# Substitutions at an antibody interface with a YutD family protein

The target was a YutD family protein from the Terrabacteria group.

Target sequence: MIIVNGKVFELVKEYREAFNEQVFREKYTEALDKYDVIVGDISSNILRLKGFTTKDPTSPNYVKNIPDYINESCNYNCPYFILKRVKNNE

Starting antibody Fv, with VH and VL each numbered sequentially: VH: QVQLTESGPGLVAPSQSLSITCTVSGFSVTDYNLHWVRQPPGKGLEWLVVIELEVMPTYNSALKSRLSISKDNSKSQVFLKMNSLQTDDTAMYYCARSLVLQYWGQGTTLTVSS VL: DIELTQSPATLSVTPGDSVSLSCRASQSVSRKLHWYQQKSHESPRLLIKYASTLESGIPSRFSGSGSGTDFTLSINSVETEDFGMYFCQQHSISRYTFGGGTKLEIK

Predicted starting complex, target first:
């Protein structure tokens, strides 16, 4: 369970030890606030974050596009992780 | 409170197919990973499958050709379907939640016998 | 898939004894190794996550250590409610695997 700007995330998937909480916090920006899923990948030792959504099937960022993103954007066999925003304690 | 409850047919003949249901409460099935794990009588635990979000599931490689998993978000349910049942599929079947299997249901027994 | 080998298969002890259970992985799982307890006729219960983090509500007599391929679950001063099966489990590479289990039984 990861908390950033009052938002709670569940780690859904981690491939090749890609997730480092401190590095994630450093790379997180407000541009990601509108997404309920975050994919992080490590290409050339640099963490990149991309937002996805479970809520709009017509979006280019719909979660079913995550496999295509990984295959097209990550180097072969690159480390990656997936976070899902979960409901706050309210 | 988080609860998971498994239900299934109990007894099935060999070579048939079945569906086992996990009904959940206290959380949304879209927010968490859901797993199926089985345990033959007197034996250890065998992980079968996880479904993450609404993306493709990941299956135990030895059983992949016989398994499928799906969710029905409106009913708060997760389903395990198994084909080509054999007597060695007899086991207690559990559903569990999260990346680390933190919450478990009580299990449902499946017996595959002529 | 990553194989987990638990040893010993059975430990016979008297309440009050301290014990250690071993789990060895066929390749490194880093710290993605978790421990579960299962008592007779019950579902498994998470004890230790990520090698050494005690799950909420688990007594402090339980502890875990290790990284990579070699992991240990320790029970300091075994109590009567601790008898049962103990499983290790990993999720390092996409797929989950369990060890074969260690039975902790009364001597």
């Amino acid at each position: 369970m990861i908390i950033v700007n009052g938002k709670v995330f569940e780690l859904v998937k981690e491939y090749r030890e890609a997730f480092n909480e401190q590095v994630f916090r450093e790379k997180y920006t407000e541009a990601l606030d509108k997404y309920d899923v975050i994919v992080g990948d490590i290409s050339s030792n640099i963490l990149r974050l991309k937002g996805f959504t479970t809520k709009d099937p017509t979006s280019p960022n719909y979660v079913k596009n995550i496999p295509d993103y990984i295959n097209e954007s990550c180097n072969y066999n690159c480390p990656y992780f997936i976070l899902k925003r979960v409901k706050n304690n309210e | 409170q988080v609860q998971l409850t498994e239900s299934g047919p109990g007894l099935v003949a060999p070579s048939q197919s079945l569906s086992i249901t996990c009904t959940v409460s206290g959380f949304s099935v879209t927010d968490y990973n859901l797993h199926w794990v089985r345990q033959p009588p007197g034996k250890g635990l065998e992980w079968l499958v996880v479904i993450e979000l609404e993306v493709m599931p990941t299956y135990n490689s030895a059983l992949k050709s016989r398994l499928s998993i799906s969710k029905d978000n409106s009913k708060s349910q997760v389903f395990l379907k198994m084909n080509s049942l054999q007597t060695d599929d007899t086991a207690m079947y559990y559903c569990a939640r999260s990346l680390v299997l933190q919450y478990w249901g009580q299990g449902t027994t499946l017996t595959v016998s002529s | 898939d990553i194989e987990l080998t638990q040893s010993p298969a059975t430990l016979s002890v008297t309440p009050g004894d301290s014990v250690s259970l071993s789990c060895r992985a066929s390749q490194s799982v880093s710290r993605k190794l978790h421990w579960y307890q299962q008592k007779s006729h019950e579902s498994p219960r998470l004890l230790i996550k990520y090698a050494s983090t005690l799950e909420s509500g688990i007594p402090s007599r339980f502890s875990g250590s290790g990284s990579g391929t070699d992991f240990t679950l320790s029970i300091n001063s075994v109590e009567t409610e601790d008898f049962g099966m103990y499983f290790c489990q990993q999720h390092s590479i996409s797929r989950y695997t369990f060890g074969g289990g260690t039975k902790l039984e009364i001597k």

All structures and binding effects described here were computed rather than measured.

## The heavy-chain loops and the charged contacts

With VH L53G and L99Y, the binder was predicted to grip far more loosely than the starting design. VH Leu53 in CDR-H2 had rested against target Val12, Val37 and Lys84, and VH Leu99 in CDR-H3 against target Leu11. The mutant could not be placed reliably, so lost packing at glycine or crowding by tyrosine remained guesses.

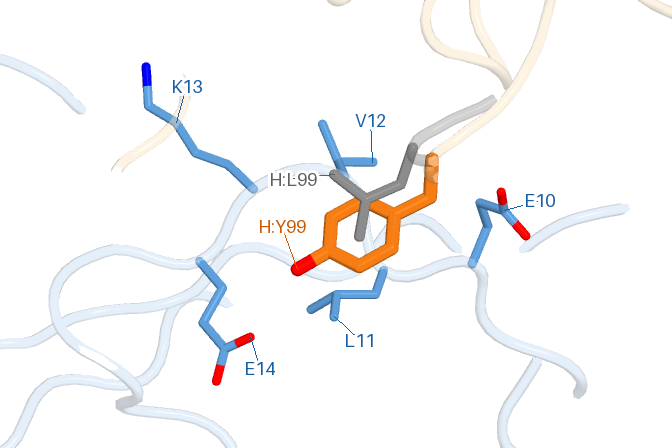
VH L99Y overlaid on the earlier pose near target Glu10 to Glu14, with the old side chain gray, the new one orange and target residues blue. Throughout, dashed lines are the polar contacts of just the one model drawn; a bond that most other predictions lack is treated as absent in the text.

VH D31E with VL S30D and S94D was a large predicted loss, leaving no dependable pose. VH Asp31 (CDR-H1) had formed a salt bridge with target Lys84, while VL Ser94 (CDR-L3) had grazed target Lys13. VL Ser30 (CDR-L1) had hydrogen-bonded to target Glu17, which might repel an aspartate.

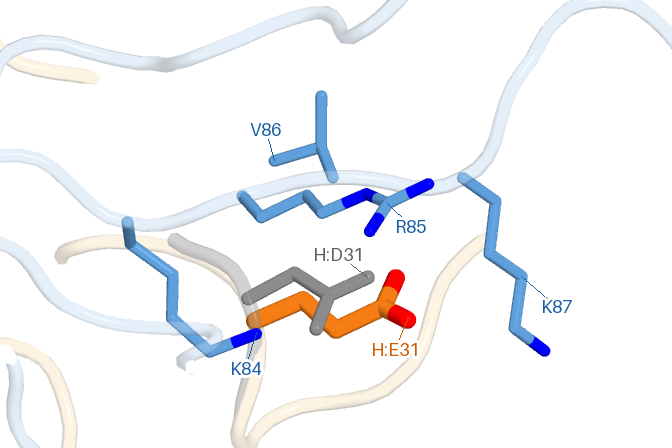
VH D31E overlaid on the earlier pose, beside target Lys84 to Lys87.

The model returned greatly improved binding for VH N33A and T58D with VL K32S, making this the best design so far. VH Asp58 (CDR-H2) formed a salt bridge with target Lys13, which threonine had hardly reached. VH Ala33 (CDR-H1) gave up a hydrogen bond to the target's Val12 backbone, and VL Ser32 (CDR-L1) a salt bridge with target Glu14.

In CDR-L3, VL His91 gained a hydrogen bond to that glutamate, and VL Ser92 paired backbones with target Arg16. Smaller side chains may have let the loops settle differently, but no single substitution could be credited.

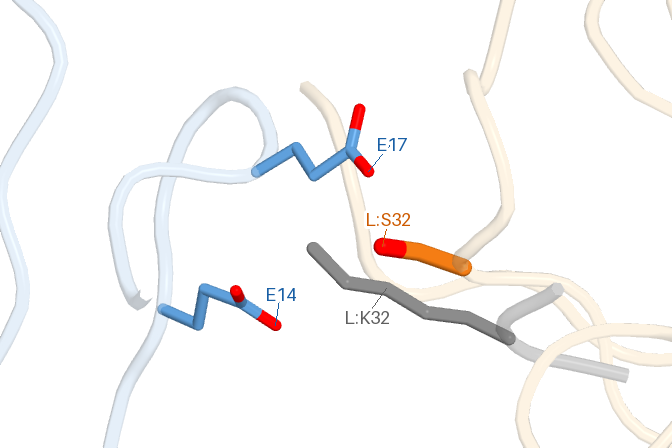
VL K32S beside target Glu14 and Glu17.

## Along the target's Glu10 to Glu17 stretch

Once VH Y32G and VL S30A and Y96A were added, the modelled grip was far looser. Glycine removed the CDR-H1 ring that had lain against target Glu10 and Val86, and VL Ala30 had no hydroxyl to offer target Glu17. Target Glu10 also traded its hydrogen bond with VH Ser98 for a salt bridge with VH Arg97. VL position 96 (CDR-L3) made no lasting contact either way.

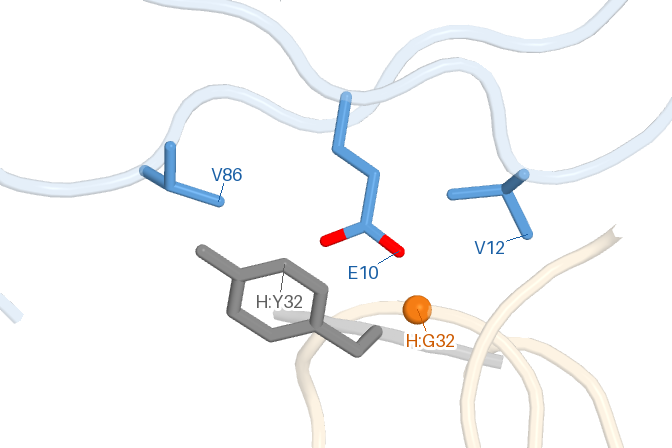
VH Y32G with target Glu10, Val12 and Val86.

VL R31K and S92G were computed to be binding-neutral and were not kept. VL Lys31 (CDR-L1) gained a backbone hydrogen bond with target Glu17, while VH Leu53 lost touch with target Val63. VL Gly92 preserved the bond to target Arg16, which ran between backbones and needed no side chain.

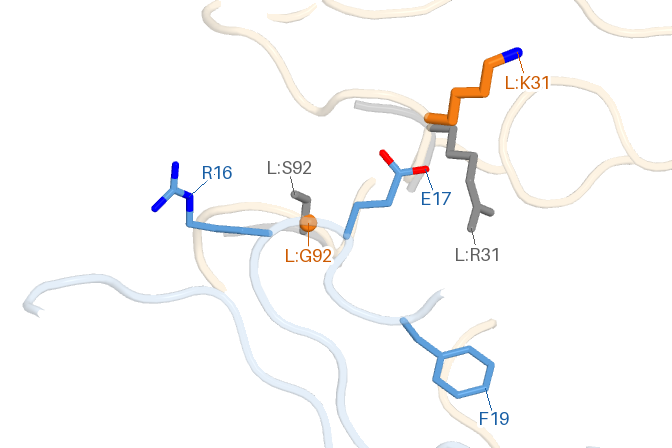
VL S92G and R31K near target Arg16, Glu17 and Phe19.

For VH E52D with VL S32V, the prediction was impaired binding. VH Glu52 (CDR-H2) had leaned on target Val12 and Lys13, and aspartate, one carbon shorter, scarcely reached them. VL Val32 met target Glu17, but VL His91 lost its bond to target Glu14. New contacts elsewhere in CDR-H2 apparently did not compensate.

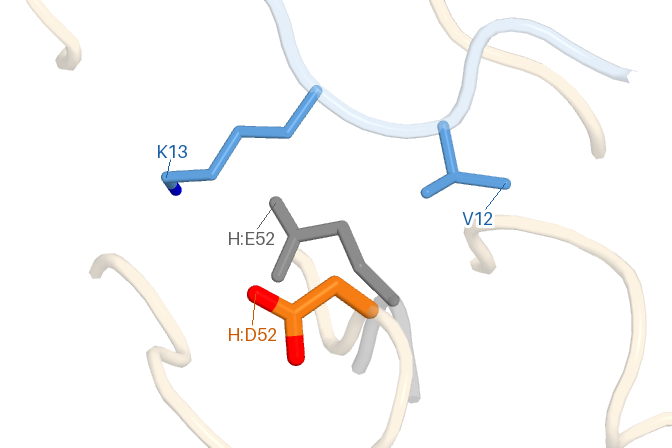
VH E52D beside target Val12 and Lys13.

Carrying VH L99Q and VL Y96F, the binder was expected to hold far more loosely than the best design so far. VH Leu99 had touched target Leu11 and Lys13, whereas polar glutamine kept only the lysine, suggesting that the hydrophobic pairing mattered. The bond from VL His91 to target Glu14 vanished too, and VL Phe96 found no stable partner.

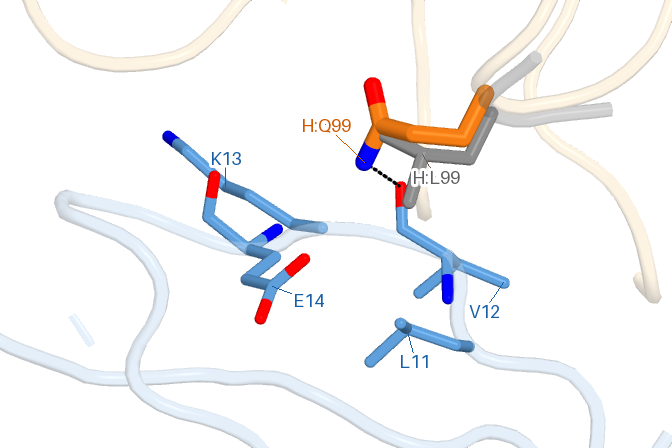
VH L99Q along target Leu11 to Glu14.

## CDR-H2, CDR-H3 and their neighbors

VH L53A with VL Y96H was a large computed loss. VH Leu53 had spanned target Val37, Val63 and Lys84, but the short alanine reached neither valine. Lost hydrophobic packing was a plausible cause. However, although VL His96 made no steady contact, every mutant replacing VL Tyr96 fared much worse, so that tyrosine may have had a structural role.

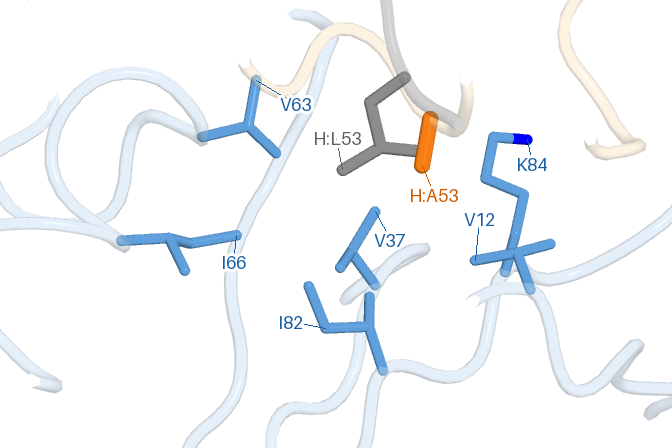
VH L53A among target Val12, Val37, Val63, Ile66, Ile82 and Lys84.

Modelling VH S98F with VL R31I gave severely impaired binding and no trustworthy pose. VH Ser98 (CDR-H3) had hydrogen-bonded to target Glu10, something a bulky phenyl ring cannot do. VL Arg31 had only brushed target Glu17, though its replacement could also have contributed.

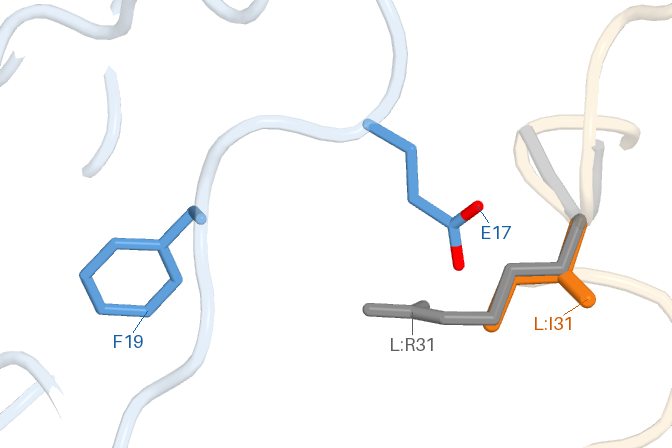
VL R31I overlaid on the earlier pose, near target Glu17 and Phe19.

After VH T30V and S98R, the predicted grip was looser. VH position 30 (CDR-H1) stayed at the fringe of target Lys84, while VH Arg98 replaced the hydrogen bond to target Glu10 with a salt bridge. Despite the matching charges, arginine's bulk may have disturbed the fit, as VH Leu53 shifted from target Val63 to Val12.

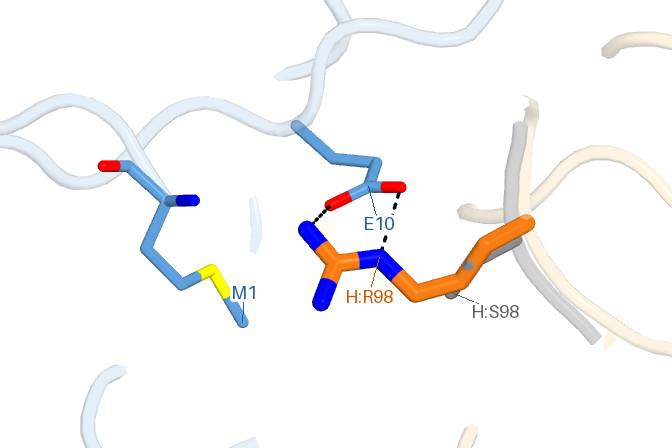
VH S98R with target Met1 and Glu10.

VH T30S with V55Y was a predicted gain, and both were carried forward. VH Val55 (CDR-H2) had touched only target Lys64. Tyrosine spread across target Tyr62, Val63 and Lys64 and hydrogen-bonded to the first, a good use of a broad ring with a polar tip. VL Ile93 also picked up target Tyr15. Since VH Ser30 still merely skimmed target Lys84, the tyrosine seemed the likelier contributor, although it was not tested alone.

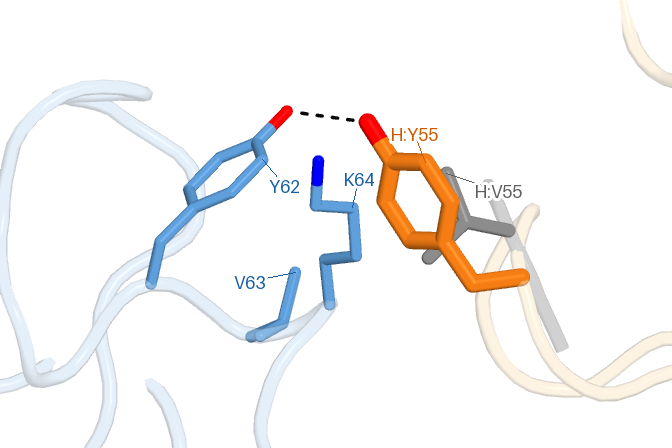
VH V55Y against target Tyr62, Val63 and Lys64.

The calculation for VH S30D, E52Y and L99W showed much weaker binding than the new best design so far. VH Ser30 had been peripheral, but VH Glu52 had lain against target Val12 and Lys13, and VH Leu99 along target Leu11 to Glu14. Two large rings may have overcrowded this strand, though no reliable pose emerged to confirm it.

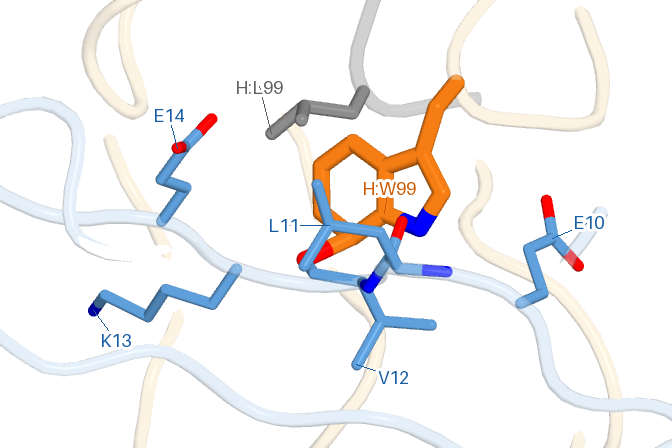
VH L99W near target Glu10 to Glu14.

## CDR-H1, CDR-L3 and the polar surface

With VH Y32R and VL I93L, the binder was predicted to grip about as tightly as before, and neither was retained. VH Arg32 kept tyrosine's packing against target Glu10 and Val86 and added salt bridges to target Glu10 and Glu90. VL Leu93 (CDR-L3) reached target Arg16 as well as Tyr15. These extra contacts did not explain the flat result.

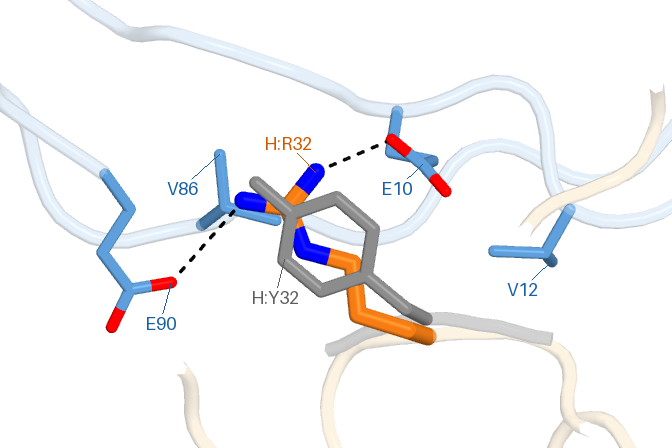
VH Y32R with target Glu10, Val12, Val86 and Glu90.

VH D58Y with VL H91R was a heavy loss in the model, with no convincing placement. VH Asp58 had paired with target Lys13, and VL His91 had hydrogen-bonded to target Glu14. Tyrosine removed the complementary charge, and arginine may have been too long for histidine's spot.

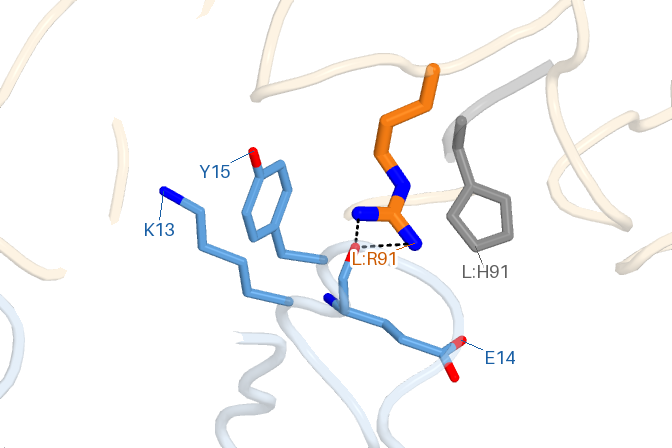
VL H91R beside target Lys13, Glu14 and Tyr15.

The model reported improved binding for VL S92Y and I93E, and the pair joined the best design so far. VL Tyr92 kept serine's backbone bond and added packing against target Arg16 and Glu17. VL Glu93 still touched target Tyr15, as isoleucine had, while forming a salt bridge with target Arg16. Added surface and matched charge could both have helped. Farther away, VH Asp31 gained a hydrogen bond to the target's Lys87 backbone.

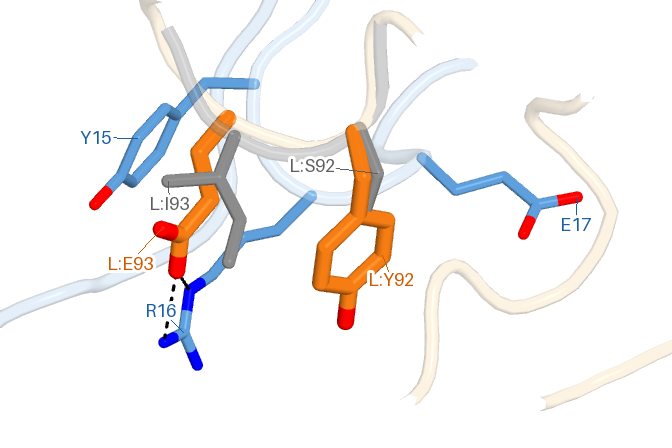
VL S92Y and I93E against target Tyr15, Arg16 and Glu17.

Once VH D31K and M56I and VL S30H were made, the computed grip loosened. Reversing the charge of VH Asp31 removed its salt bridge with target Lys84, although the lysine still packed there. VH Met56 (CDR-H2) had covered target Ile66, Pro67 and Ile82, while the shorter, branched isoleucine reached only the first. VL His30 preserved the hydrogen bond to target Glu17, making the VH substitutions the likelier causes.

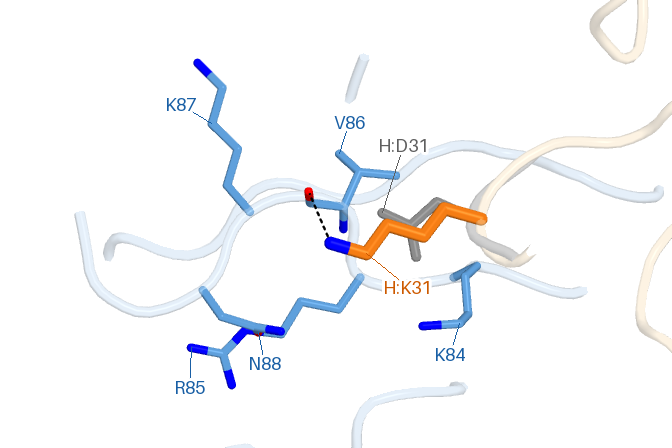
VH D31K alongside target Lys84 to Asn88.

VH A33T with D58T was neutral for predicted binding and was set aside. VH Thr58 lost the salt bridge to target Lys13, while VH Thr33 made a hydrogen bond to the target's Val12 backbone that alanine had lacked. The effects may have cancelled, or both may have been small.

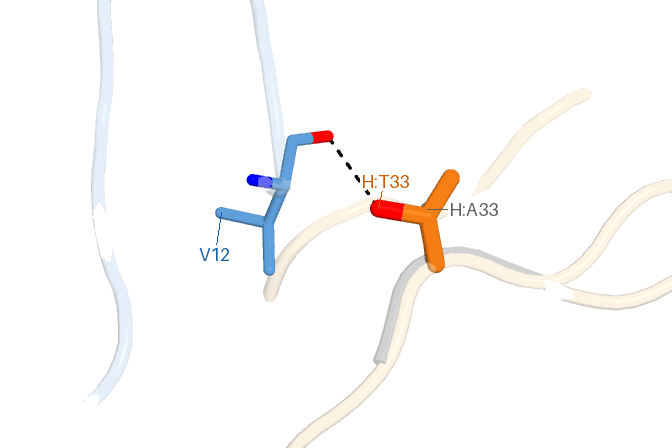
VH A33T beside target Val12.

Modelled binding was essentially unaltered by VH S28T and VL S94N, so neither was adopted. VH Ser28 (CDR-H1) had grazed target Lys87, and threonine instead hydrogen-bonded to target Glu90. VL Asn94 sat more closely against target Tyr15 than serine had. VH Asp31 lost its bond to target Lys87, possibly offsetting these additions.

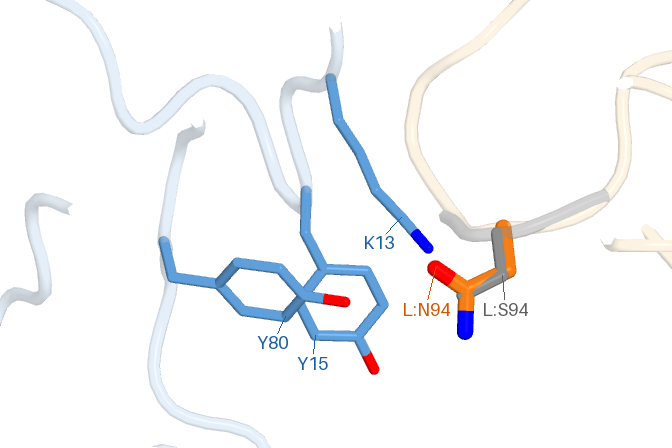
VL S94N near target Lys13, Tyr15 and Tyr80.

## The whole interface

The overall best design carried VH T30S, N33A, V55Y and T58D with VL K32S, S92Y and I93E. It had a confidently modelled interface and was predicted to bind far better than the start.

Final sequence: VH: QVQLTESGPGLVAPSQSLSITCTVSGFSVSDYALHWVRQPPGKGLEWLVVIELEYMPDYNSALKSRLSISKDNSKSQVFLKMNSLQTDDTAMYYCARSLVLQYWGQGTTLTVSS VL: DIELTQSPATLSVTPGDSVSLSCRASQSVSRSLHWYQQKSHESPRLLIKYASTLESGIPSRFSGSGSGTDFTLSINSVETEDFGMYFCQQHYESRYTFGGGTKLEIK

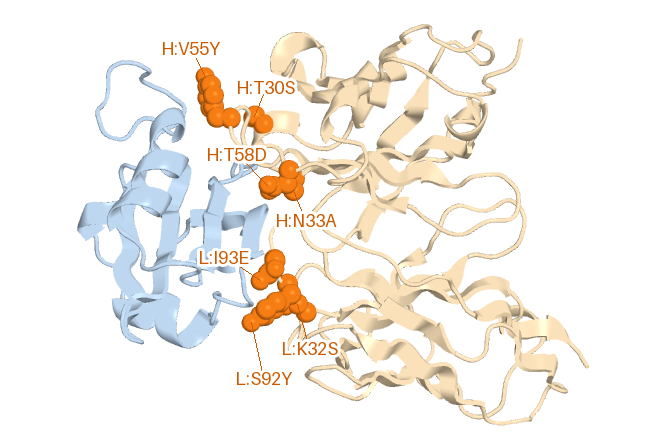
The final complex, with the target pale blue, the binder pale orange and side chains that differ from the start as orange spheres.

The predictions favored well-fitted nonpolar contacts from the heavy chain: leucine at VH 99 against target Leu11, leucine at VH 53 near target Val63, and methionine at VH 56 over target Ile66, Pro67 and Ile82. Tyrosines suited VH 55, across target Tyr62 to Lys64, and VL 92, against target Arg16 and Glu17. VH 32 appeared to need a large side chain over target Glu10 and Val86.

They also favored acids facing the target's bases: VH Asp31 at target Lys84, VL Glu93 at target Arg16, and VH Glu52 and, less certainly, VH Asp58 at target Lys13. The target's Glu10, Glu14 and Glu17 were well served by modest hydrogen-bonding partners, namely VH Ser98, VL His91 and VL Ser30.

Because substitutions always came in groups, the warnings are inferences too. The predictions argued against shortening VH Tyr32, Glu52 or Leu53, reversing the charge at VH 31, replacing VL Tyr96, making VH 99 polar, or forcing bulkier side chains into VH 52, 98 and 99 or VL 91.